# Nanobody variants against a Verrucomicrobiota tetratricopeptide repeat protein

Target sequence: MSRRHPLFPGTFVGSGPTVTAVTDFLASRLLILKCVDFKRQFRAACGYAELGMAAESIAELNAIEDEFQHRPEVLQLRLHHLMRKKQWSRALTISRRLCRAAPDASAGFLHAGFCLHQIGRTREAKELLLRGPTALLKEPIYYYNMGCYEVLLGNLKDARVHLQISFKMDSSFRDLAKRDPDLRPLHATL

Starting nanobody (VHH) sequence: QVQLVESGGGLVQPGGSLRLSCVASGFSSSFFIDYVMGWFRQAPGKEREGLSLIGLLFGGSTSYSDSVKGRFTISRDNAKNTVYLQMNSLKPEDTAVYYCVARVTWSDFTLEYWGQGTQVTVSS

Backbone model:
């Protein structure tokens, strides 16, 4: 079998087309270059966010190639900006994407639940957290937020149970709870 | 219970180096919308001064005060829940108690945690 024409250097004759091997090689090099660009762009977006430069951070995120837009770290930084601006409905959309991108992690579920609560869909927030991954059970904020949701839903006994768990895990939540408007029905007994 | 424990302080000659460590325990970093750790210091008779911060949720972006930029380097090891401050070219004016700080943000509230502090003394 004759070798391929020199227009495809490094191509060798076999039973299949060696042009596919060259294409695969070039595609892998392009993918490496895209990953380097992504890491640089994401690092810049983080830097702007740490400096309080939200518009610049978002612009860097938007410039990232589409295939990287679903990465949990990208979604978390978008969520950071939306949550700081209290754009709950848009934050809910991003946090649901985060749940899909990282289904065993707690962050997407905690944020989605909170956003649902903020837009008046508190029963859905509770149900979302109850269906969430076991990683949630290790987070004091899970129990604190469930406590807040239970108060709004009228379940004051269940609310107290959840809040006591959160306080035992991190006593700072007890002081926060005394100032939290969501927990006003319980303030006399906190 | 959340705790921040500093170590690595001590006595050093001018021009010397120290590496401070801060180990965080008692919380997970996976659920906050913002999670930052860093270093502050307070010299006798002076106001508390921020030195350096590093993000823990994302790519680990860093910031430095002008007084330490170029001499101090902050870094992290998320697997150990540890943040480091490498201090080079130390001067007598760097003498202070150095505090580790962690600030976490969840929606409408911010929680801030401080370590006990570690003494750094730079003198001949």
């Amino acid at each position: 079998m004759s070798r391929r024409h020199p227009l495809f250097p490094g191509t060798f004759v076999g039973s299949g087309p060696t042009v596919t091997a060259v294409t695969d090689f070039l595609a892998s090099r392009l993918l490496i270059l895209k990953c380097v660009d992504f890491k640089r762009q994401f690092r810049a977006a983080c830097g702007y966010a740490e400096l309080g430069m939200a518009a610049e951070s978002i612009a860097e995120l938007n410039a990232i190639e589409d295939e990287f837009q679903h990465r949990p770290e990208v979604l978390q930084l978008r969520l950071h900006h939306l949550m700081r601006k209290k754009q709950w409905s848009r934050a809910l959309t991003i946090s649901r994407r985060l749940c899909r991108a990282a289904p065993d992690a707690s962050a997407g579920f905690l944020h989605a639940g909170f956003c649902l609560h903020q837009i008046g869909r508190t029963r859905e927030a509770k149900e979302l957290l109850l269906r969430g991954p076991t990683a949630l059970l290790k987070e004091p904020i899970y129990y604190y937020n469930m406590g807040c949701y239970e108060v709004l839903l009228g379940n004051l006994k269940d609310a107290r149970v959840h809040l006591q768990i959160s306080f035992k895990m991190d006593s700072s939540f007890r002081d926060l709870a005394k100032r939290d408007p969501d927990l006003r029905p319980l303030h006399a007994t906190l | 219970q959340v705790q921040l424990v500093e170590s690595g302080g001590g006595l050093v000659q001018p021009g010397g180096s120290l590496r401070l460590s801060c180990v965080a325990s008692g919380f997970s970093s996976s659920f906050f919308i913002d999670y930052v750790m860093g270093w502050f210091r307070q010299a006798p008779g002076k106001e508390r001064e921020g030195l350096s911060l590093i993000g823990l949720l994302f790519g680990g972006s860093t910031s430095y005060s002008d007084s330490v930029k170029g001499r101090f380097t902050i870094s992290r090891d998320n697997a150990k829940n540890t943040v480091y401050l490498q201090m080079n070219s130390l001067k007598p004016e760097d003498t202070a108690v150095y505090y580790c700080v962690a600030r976490v943000t969840w929606s409408d509230f911010t929680l801030e945690y401080w370590g006990q502090g570690t003494q750094v003394t730079v003198s001949s």

The target is a tetratricopeptide repeat protein from Verrucomicrobiota, or possibly one domain of it, and the site is mostly helical. The binder's CDR1 lies against target His80, Met83, Leu110, His111 and the loop residue Glu139, while CDR2 meets target Cys46, Glu50, Leu77 and His80. CDR3 stretches from target Leu110, Phe114 and Ile141 to Asp170, Ser172, Phe173 and Leu176.

All structures and outcomes here are computational predictions, assessed at the interface rather than measured. Each mutant is built on and compared with the reference, meaning the best design so far, initially the starting sequence. Numbering runs sequentially along each chain and follows no antibody scheme. Residues belong to the binder unless marked as the target's.

1. For W106F, predicted binding shows a gain over the reference. Trp106 in CDR3 rests against target Leu110, His111 and Ile141. Phe106 keeps only the last of these contacts, while Phe58 picks up packing against target Glu50. The smaller aromatic ring may let the binder settle more comfortably, although the contacts alone do not establish this. W106F is carried forward.

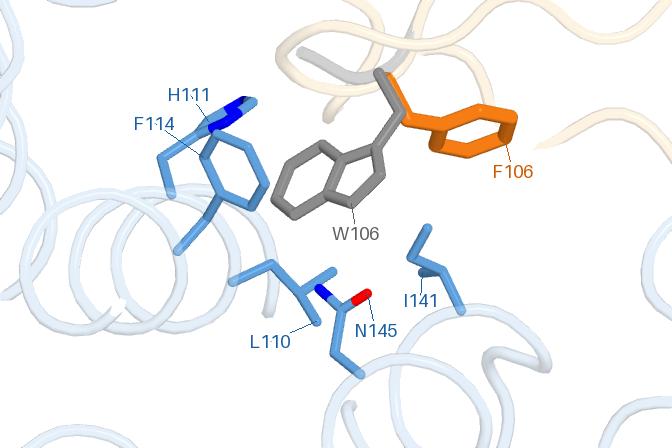
W106F near target Leu110, His111, Phe114, Ile141 and Asn145, with the old side chain gray, the new one orange and target residues blue. Here and below, any dashes link polar atoms that lie close in one sampled model; the text counts only contacts that most of the models share.

2. If D34W were made, binding would probably be severely compromised. Asp34 in CDR1 forms a salt bridge with target Arg84, and with Trp34 the binder cannot be placed reliably on the target. Tryptophan removes the negative charge and adds considerable bulk, either of which could account for the loss. The reference keeps Asp34.

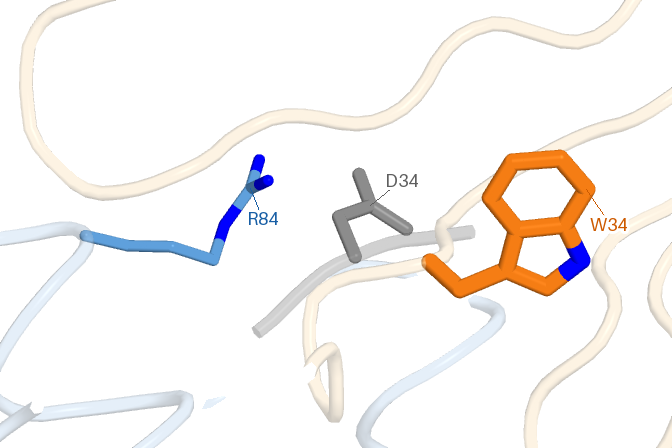
D34W, laid onto the reference pose, with target Arg84.

3. The I33Q mutant is expected to lose affinity. Ile33 in CDR1 makes a backbone hydrogen bond with target His80 and packs against target Met83, whereas Gln33 only grazes both. Phe31 also loses its packing against target Ala107 and Glu139, as does Phe109 against target Phe173. A polar amide is probably a poor partner for the nonpolar methionine, and Ile33 stays.

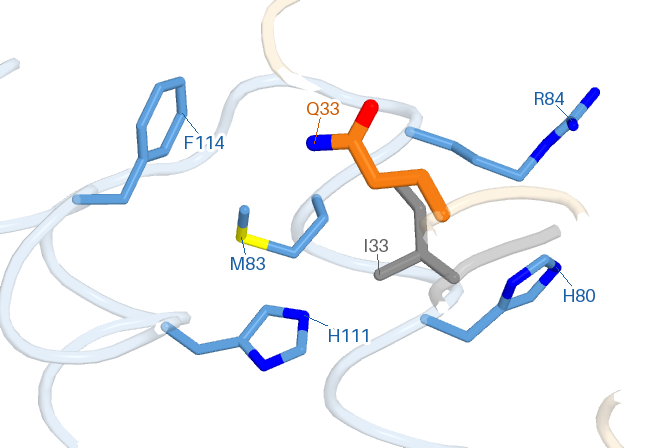
I33Q with target His80, Met83, Arg84, His111 and Phe114.

4. If D34Y is made, the binder is predicted to bind far worse. Tyrosine cannot reproduce the salt bridge from Asp34 to target Arg84, and no dependable complex emerges. Tyrosine and tryptophan are both large and neutral, so their results do not separate the need for charge from a lack of room. The reference is unchanged.

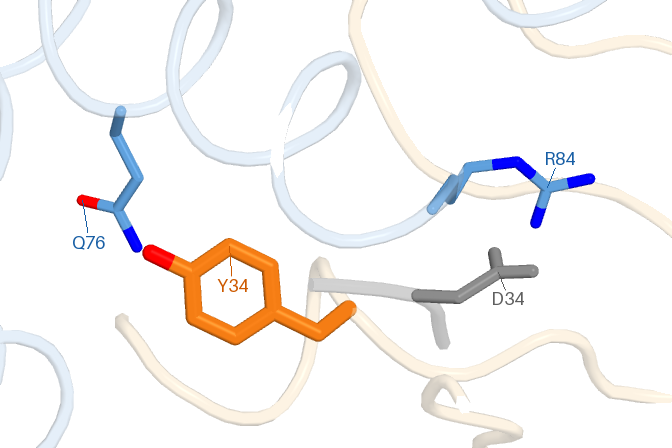
D34Y, laid onto the reference pose, with target Gln76 and Arg84.

5. L57D, compared with the reference, is predicted to reduce affinity. Neither leucine nor aspartate at this CDR2 position touches the target consistently, yet nearby Gly59 loses its backbone hydrogen bond with target Glu50. The effect appears indirect: the new charge may alter the loop's shape or be unwelcome near the acidic target residue. Leu57 is retained.

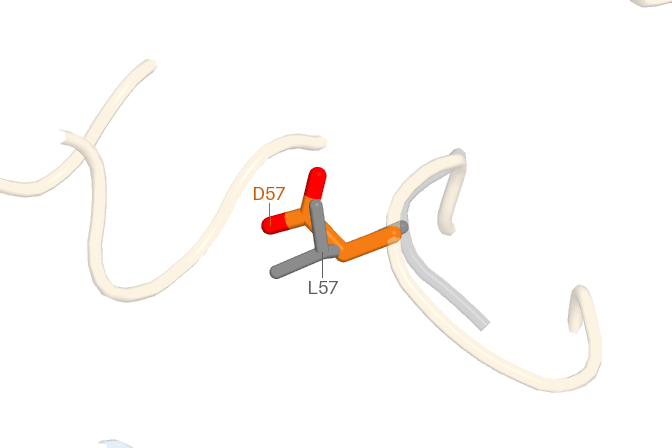
L57D, with no target residue close enough to be drawn.

6. For G59E/F106I, modelled binding is about level with the reference. Glu59 preserves the backbone hydrogen bond that Gly59 makes with target Glu50 and adds packing against target Arg43. Ile106 meets target Ile141 as Phe106 does, while Leu111 loses contact with target Ser172. The two substitutions may each be neutral or may offset one another, and neither is carried forward.

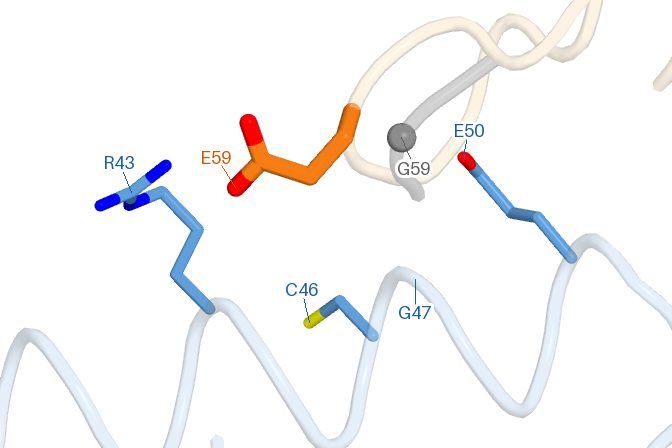
G59E with target Arg43, Cys46, Gly47 and Glu50.

7. If G60A were made, binding would be expected to weaken. Gly60 forms a backbone hydrogen bond with target Glu50, but Ala60 has no lasting contact, and the backbone bonds from Gly59 and Ser61 to the same glutamate disappear too. Glycine allows backbone angles that alanine disfavors, and this turn probably needs them to wrap around the carboxylate. Gly60 stays.

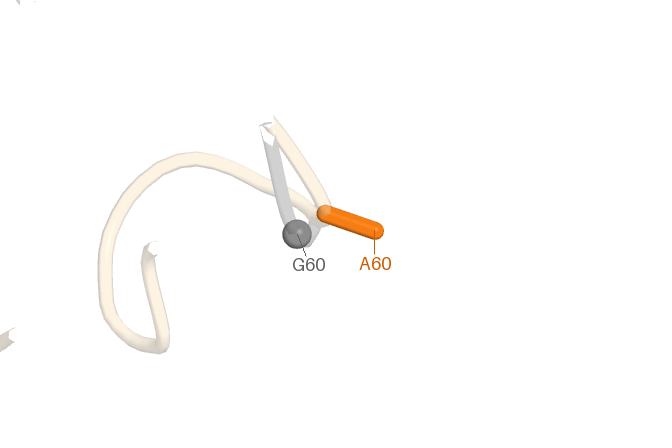
G60A, with the old binder laid onto the new pose and no target residue near enough to draw.

8. The I33N mutant is predicted to lose a great deal of affinity. Ile33 engages target His80 and Met83, whereas the placement of the Asn33 mutant is too uncertain to assign contacts. Together with I33Q, this suggests that polar amides do not suit the position, the shorter one least of all. The reference keeps Ile33.

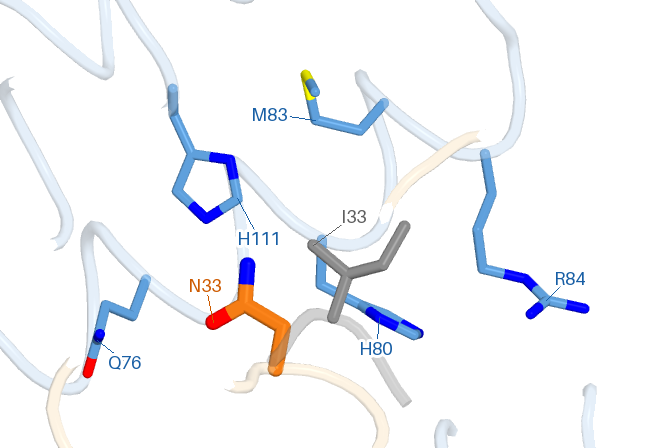
I33N with target Gln76, His80, Met83, Arg84 and His111.

9. If L111W is made, the binder is expected to bind worse. Leu111 in CDR3 fits against target Ser172, Phe173 and Leu176, of which Trp111 retains only Phe173. Phe109 trades its packing against target Ile141 and Phe173 for contact with target Asp180, and Asp108 gains a salt bridge with target Lys86. The large indole seems to push CDR3 out of its hydrophobic seat, at a cost the new bridge does not repay. Leu111 is retained.

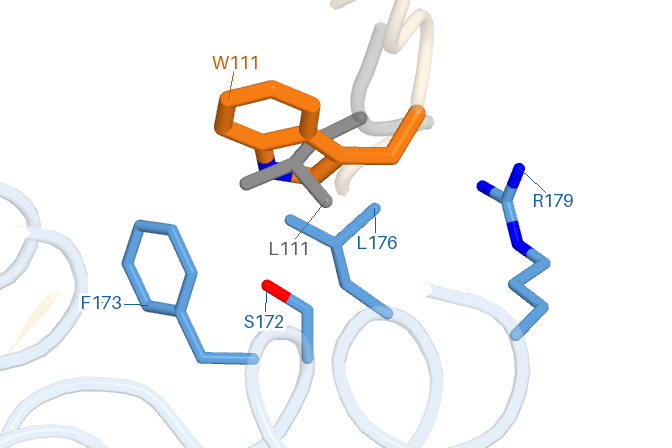
L111W with target Ser172, Phe173, Leu176 and Arg179.

10. G59R/Y113P is predicted to reduce affinity sharply. In the reference, the Gly59 backbone bonds to target Glu50, while Tyr113 hydrogen-bonds to target Asp170 and lies against target Asp170 and Ser172. The mutant has no trustworthy bound arrangement. Proline removes the phenol and constrains the backbone, and arginine could disturb the CDR2 turn, so the loss cannot be assigned to either. Both are set aside.

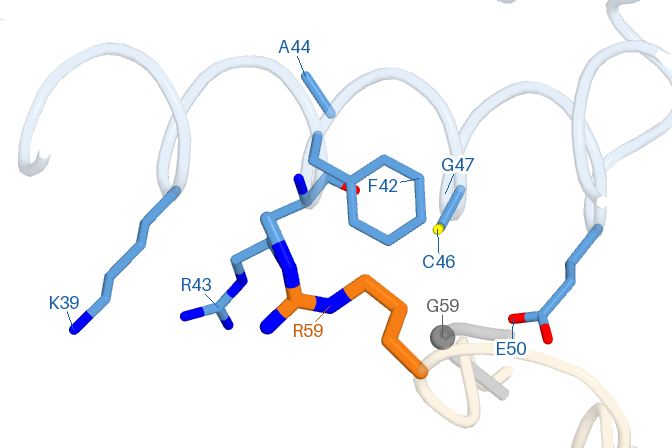
G59R with target Lys39, Phe42, Arg43, Ala44, Cys46, Gly47 and Glu50.

11. For L111Y, computed binding shows a loss relative to the reference. The complex is modelled too uncertainly to say what replaces the packing of Leu111 against target Ser172, Phe173 and Leu176. As with tryptophan, a rigid aromatic ring probably fits this patch less well than a compact, branched side chain. Leu111 stays.

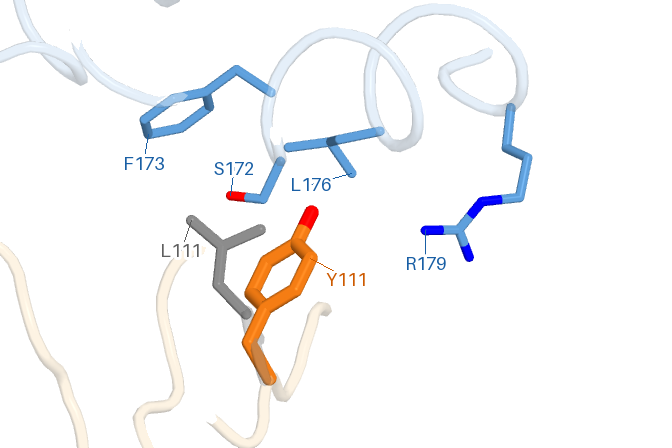
L111Y with target Ser172, Phe173, Leu176 and Arg179.

12. If F32S/V36Y were made, binding would be expected to suffer badly. Phe32 only brushes target Gln76, Val36 has no regular target contact, and the mutant's position on the target is unresolved. The contacts therefore do not explain the result, though disturbed packing within the nanobody is one possibility. Neither substitution is kept.

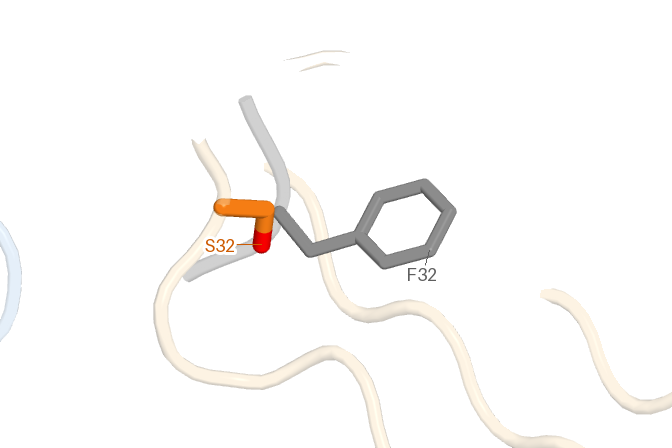
F32S, with no target residue close enough to be drawn.

13. The F109R mutant is predicted to gain affinity. Phe109 in CDR3 lies against target Ile141, Phe173 and Leu176. Arg109 keeps the leucine contact and forms salt bridges with target Asp180 and Asp182, while Thr110 gains a backbone hydrogen bond with target Arg179. Arginine plausibly suits this boundary because its aliphatic stem covers nonpolar surface while its charged tip reaches the acidic loop. F109R joins W106F in the reference.

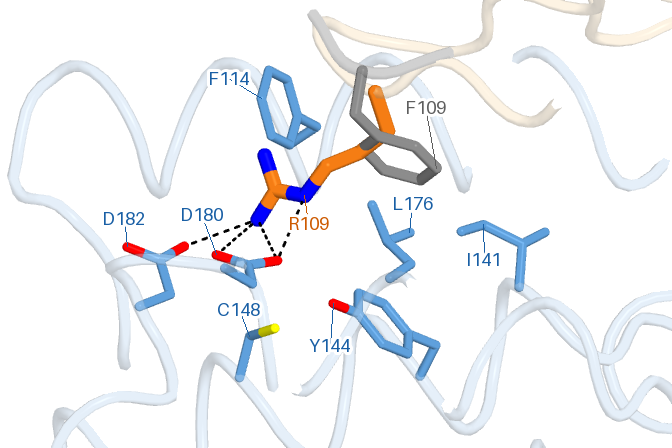
F109R with target Phe114, Ile141, Tyr144, Cys148, Leu176, Asp180 and Asp182.

14. If F32A is made, the binder is expected to bind about equally well. Neither Phe32 nor Ala32 holds a steady contact, suggesting that the ring is dispensable. Elsewhere, Phe31 gains packing against target His111, while Ser61, Phe106 and Asp108 lose theirs against target Glu50, Phe173 and Phe114, respectively. The reference is unchanged.

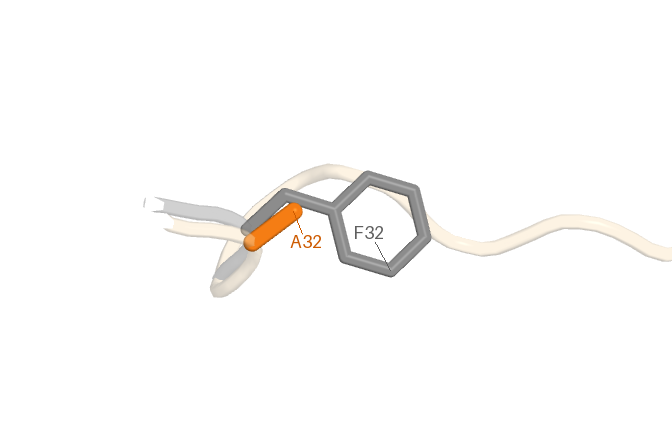
F32A, with no target residue near enough to draw.

15. S30R/I33Y, compared with the reference, is predicted to reduce affinity. Ser30 skims target Gln76 and Ala107, and Arg30 skims only the latter. Tyr33 keeps the contacts of Ile33 and adds packing against target His80, Arg84 and His111. Ser29 and Ser61 also gain hydrogen bonds with target Glu139 and Glu50, respectively. These richer contacts do not explain the loss, and neither substitution is isolated as its cause. Both are dropped.

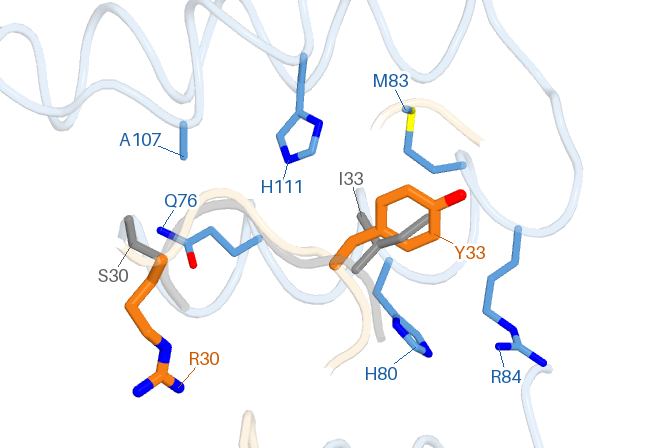
S30R/I33Y with target Gln76, His80, Met83, Arg84, Ala107 and His111.

16. For F31G/F32A, predicted binding shows a gain over the reference. Phe31 packs against target Ala107, Leu110, Glu139 and Ile141 and makes a backbone hydrogen bond with target His111. Gly31 has only glancing contact with target Ala107, Leu110 and His111, and Ala32 just reaches that histidine. Hydrogen bonds appear from Ser30 to target Glu139 and from Gln1 to the backbone of target Lys168, while Phe58 and Phe106 lose packing against target Glu50 and Phe173, respectively. Since F32A alone is about neutral, the gain points to F31G, at least alongside Ala32. A slimmer, more flexible CDR1 may place its polar groups better. Both substitutions are carried forward.

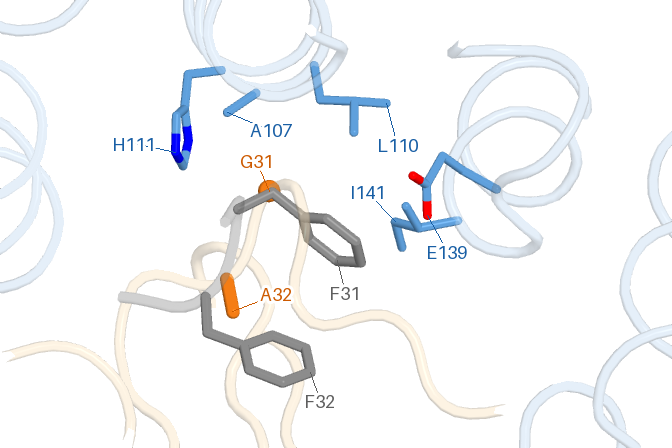
F31G/F32A with target Ala107, Leu110, His111, Glu139 and Ile141.

17. If F106V/D108R were made, binding would be expected to decline. Val106 retains the contact of Phe106 with target Ile141. Asp108 hardly reaches target Phe114, whereas Arg108 lies against target Lys86, Trp88 and Phe114, bringing its positive charge close to the lysine's. Ser107 gains packing against target Ile141 and a hydrogen bond with target Asn145. Charge repulsion may outweigh these additions, but the smaller side chain at 106 could also contribute. Neither substitution is kept.

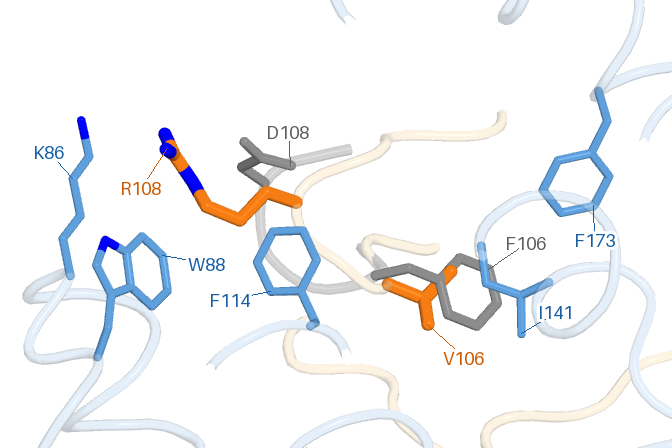
F106V/D108R with target Lys86, Trp88, Phe114, Ile141 and Phe173.

18. The D108L mutant is predicted to keep roughly the affinity of the reference. Leu108 rests against target Trp88 and Phe114, where Asp108 only grazes the phenylalanine. The added hydrophobic contact may be offset by giving up a negative charge near target Lys86. Asp108 stays.

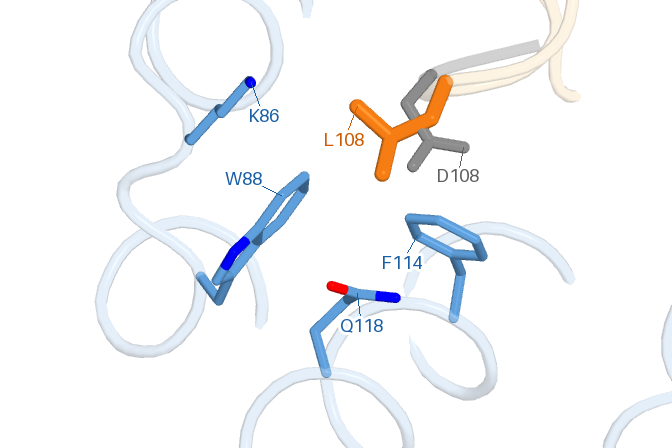
D108L with target Lys86, Trp88, Phe114 and Gln118.

The best design overall is mutant 16, which carries F31G/F32A/W106F/F109R relative to the start. Its predicted binding is far better than that of the starting design, and its interface is modelled with moderate confidence.

Final sequence: QVQLVESGGGLVQPGGSLRLSCVASGFSSSGAIDYVMGWFRQAPGKEREGLSLIGLLFGGSTSYSDSVKGRFTISRDNAKNTVYLQMNSLKPEDTAVYYCVARVTFSDRTLEYWGQGTQVTVSS

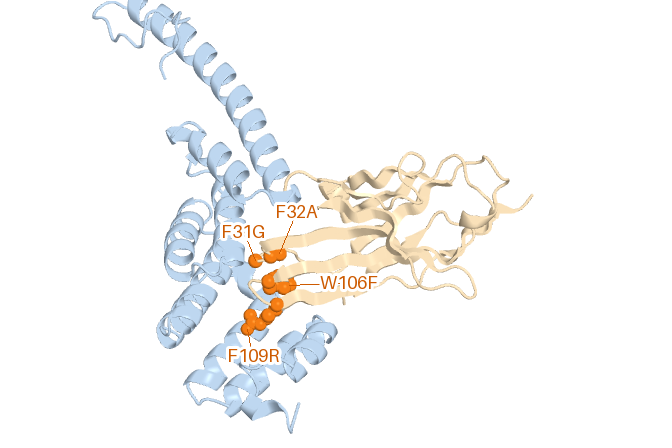
The whole final complex, with the target pale blue, the binder pale orange and the side chains that differ from the start as orange spheres.

Against this target, the predictions favor moderately sized hydrophobic side chains combined with well-placed charges. In CDR3, they favor phenylalanine over tryptophan at 106 against target Ile141, leucine at 111 against target Phe173 and Leu176, and arginine at 109 reaching target Asp180 and Asp182. Tyr113 keeps its hydrogen bond to target Asp170, though its contribution is not isolated. In CDR1, the preference is for isoleucine at 33 beside target Met83, aspartate at 34 facing target Arg84, and small residues at 31 and 32, with Ser28 and Ser30 bonding to target Glu139. In CDR2, Phe58 covers target Cys46, Gln76, Leu77 and His80, while Leu57 and Gly60 appear to support the backbone's hold on target Glu50.

The predictions disfavor polar amides at 33, large aromatics at 34 or 111, aspartate at 57 and even a methyl group at 60. A positive charge at 108, beside target Lys86, is also suspect. Extra contacts alone are a poor guide here, since predicted binding can fall as side chains touch more of the target and rise as they touch less.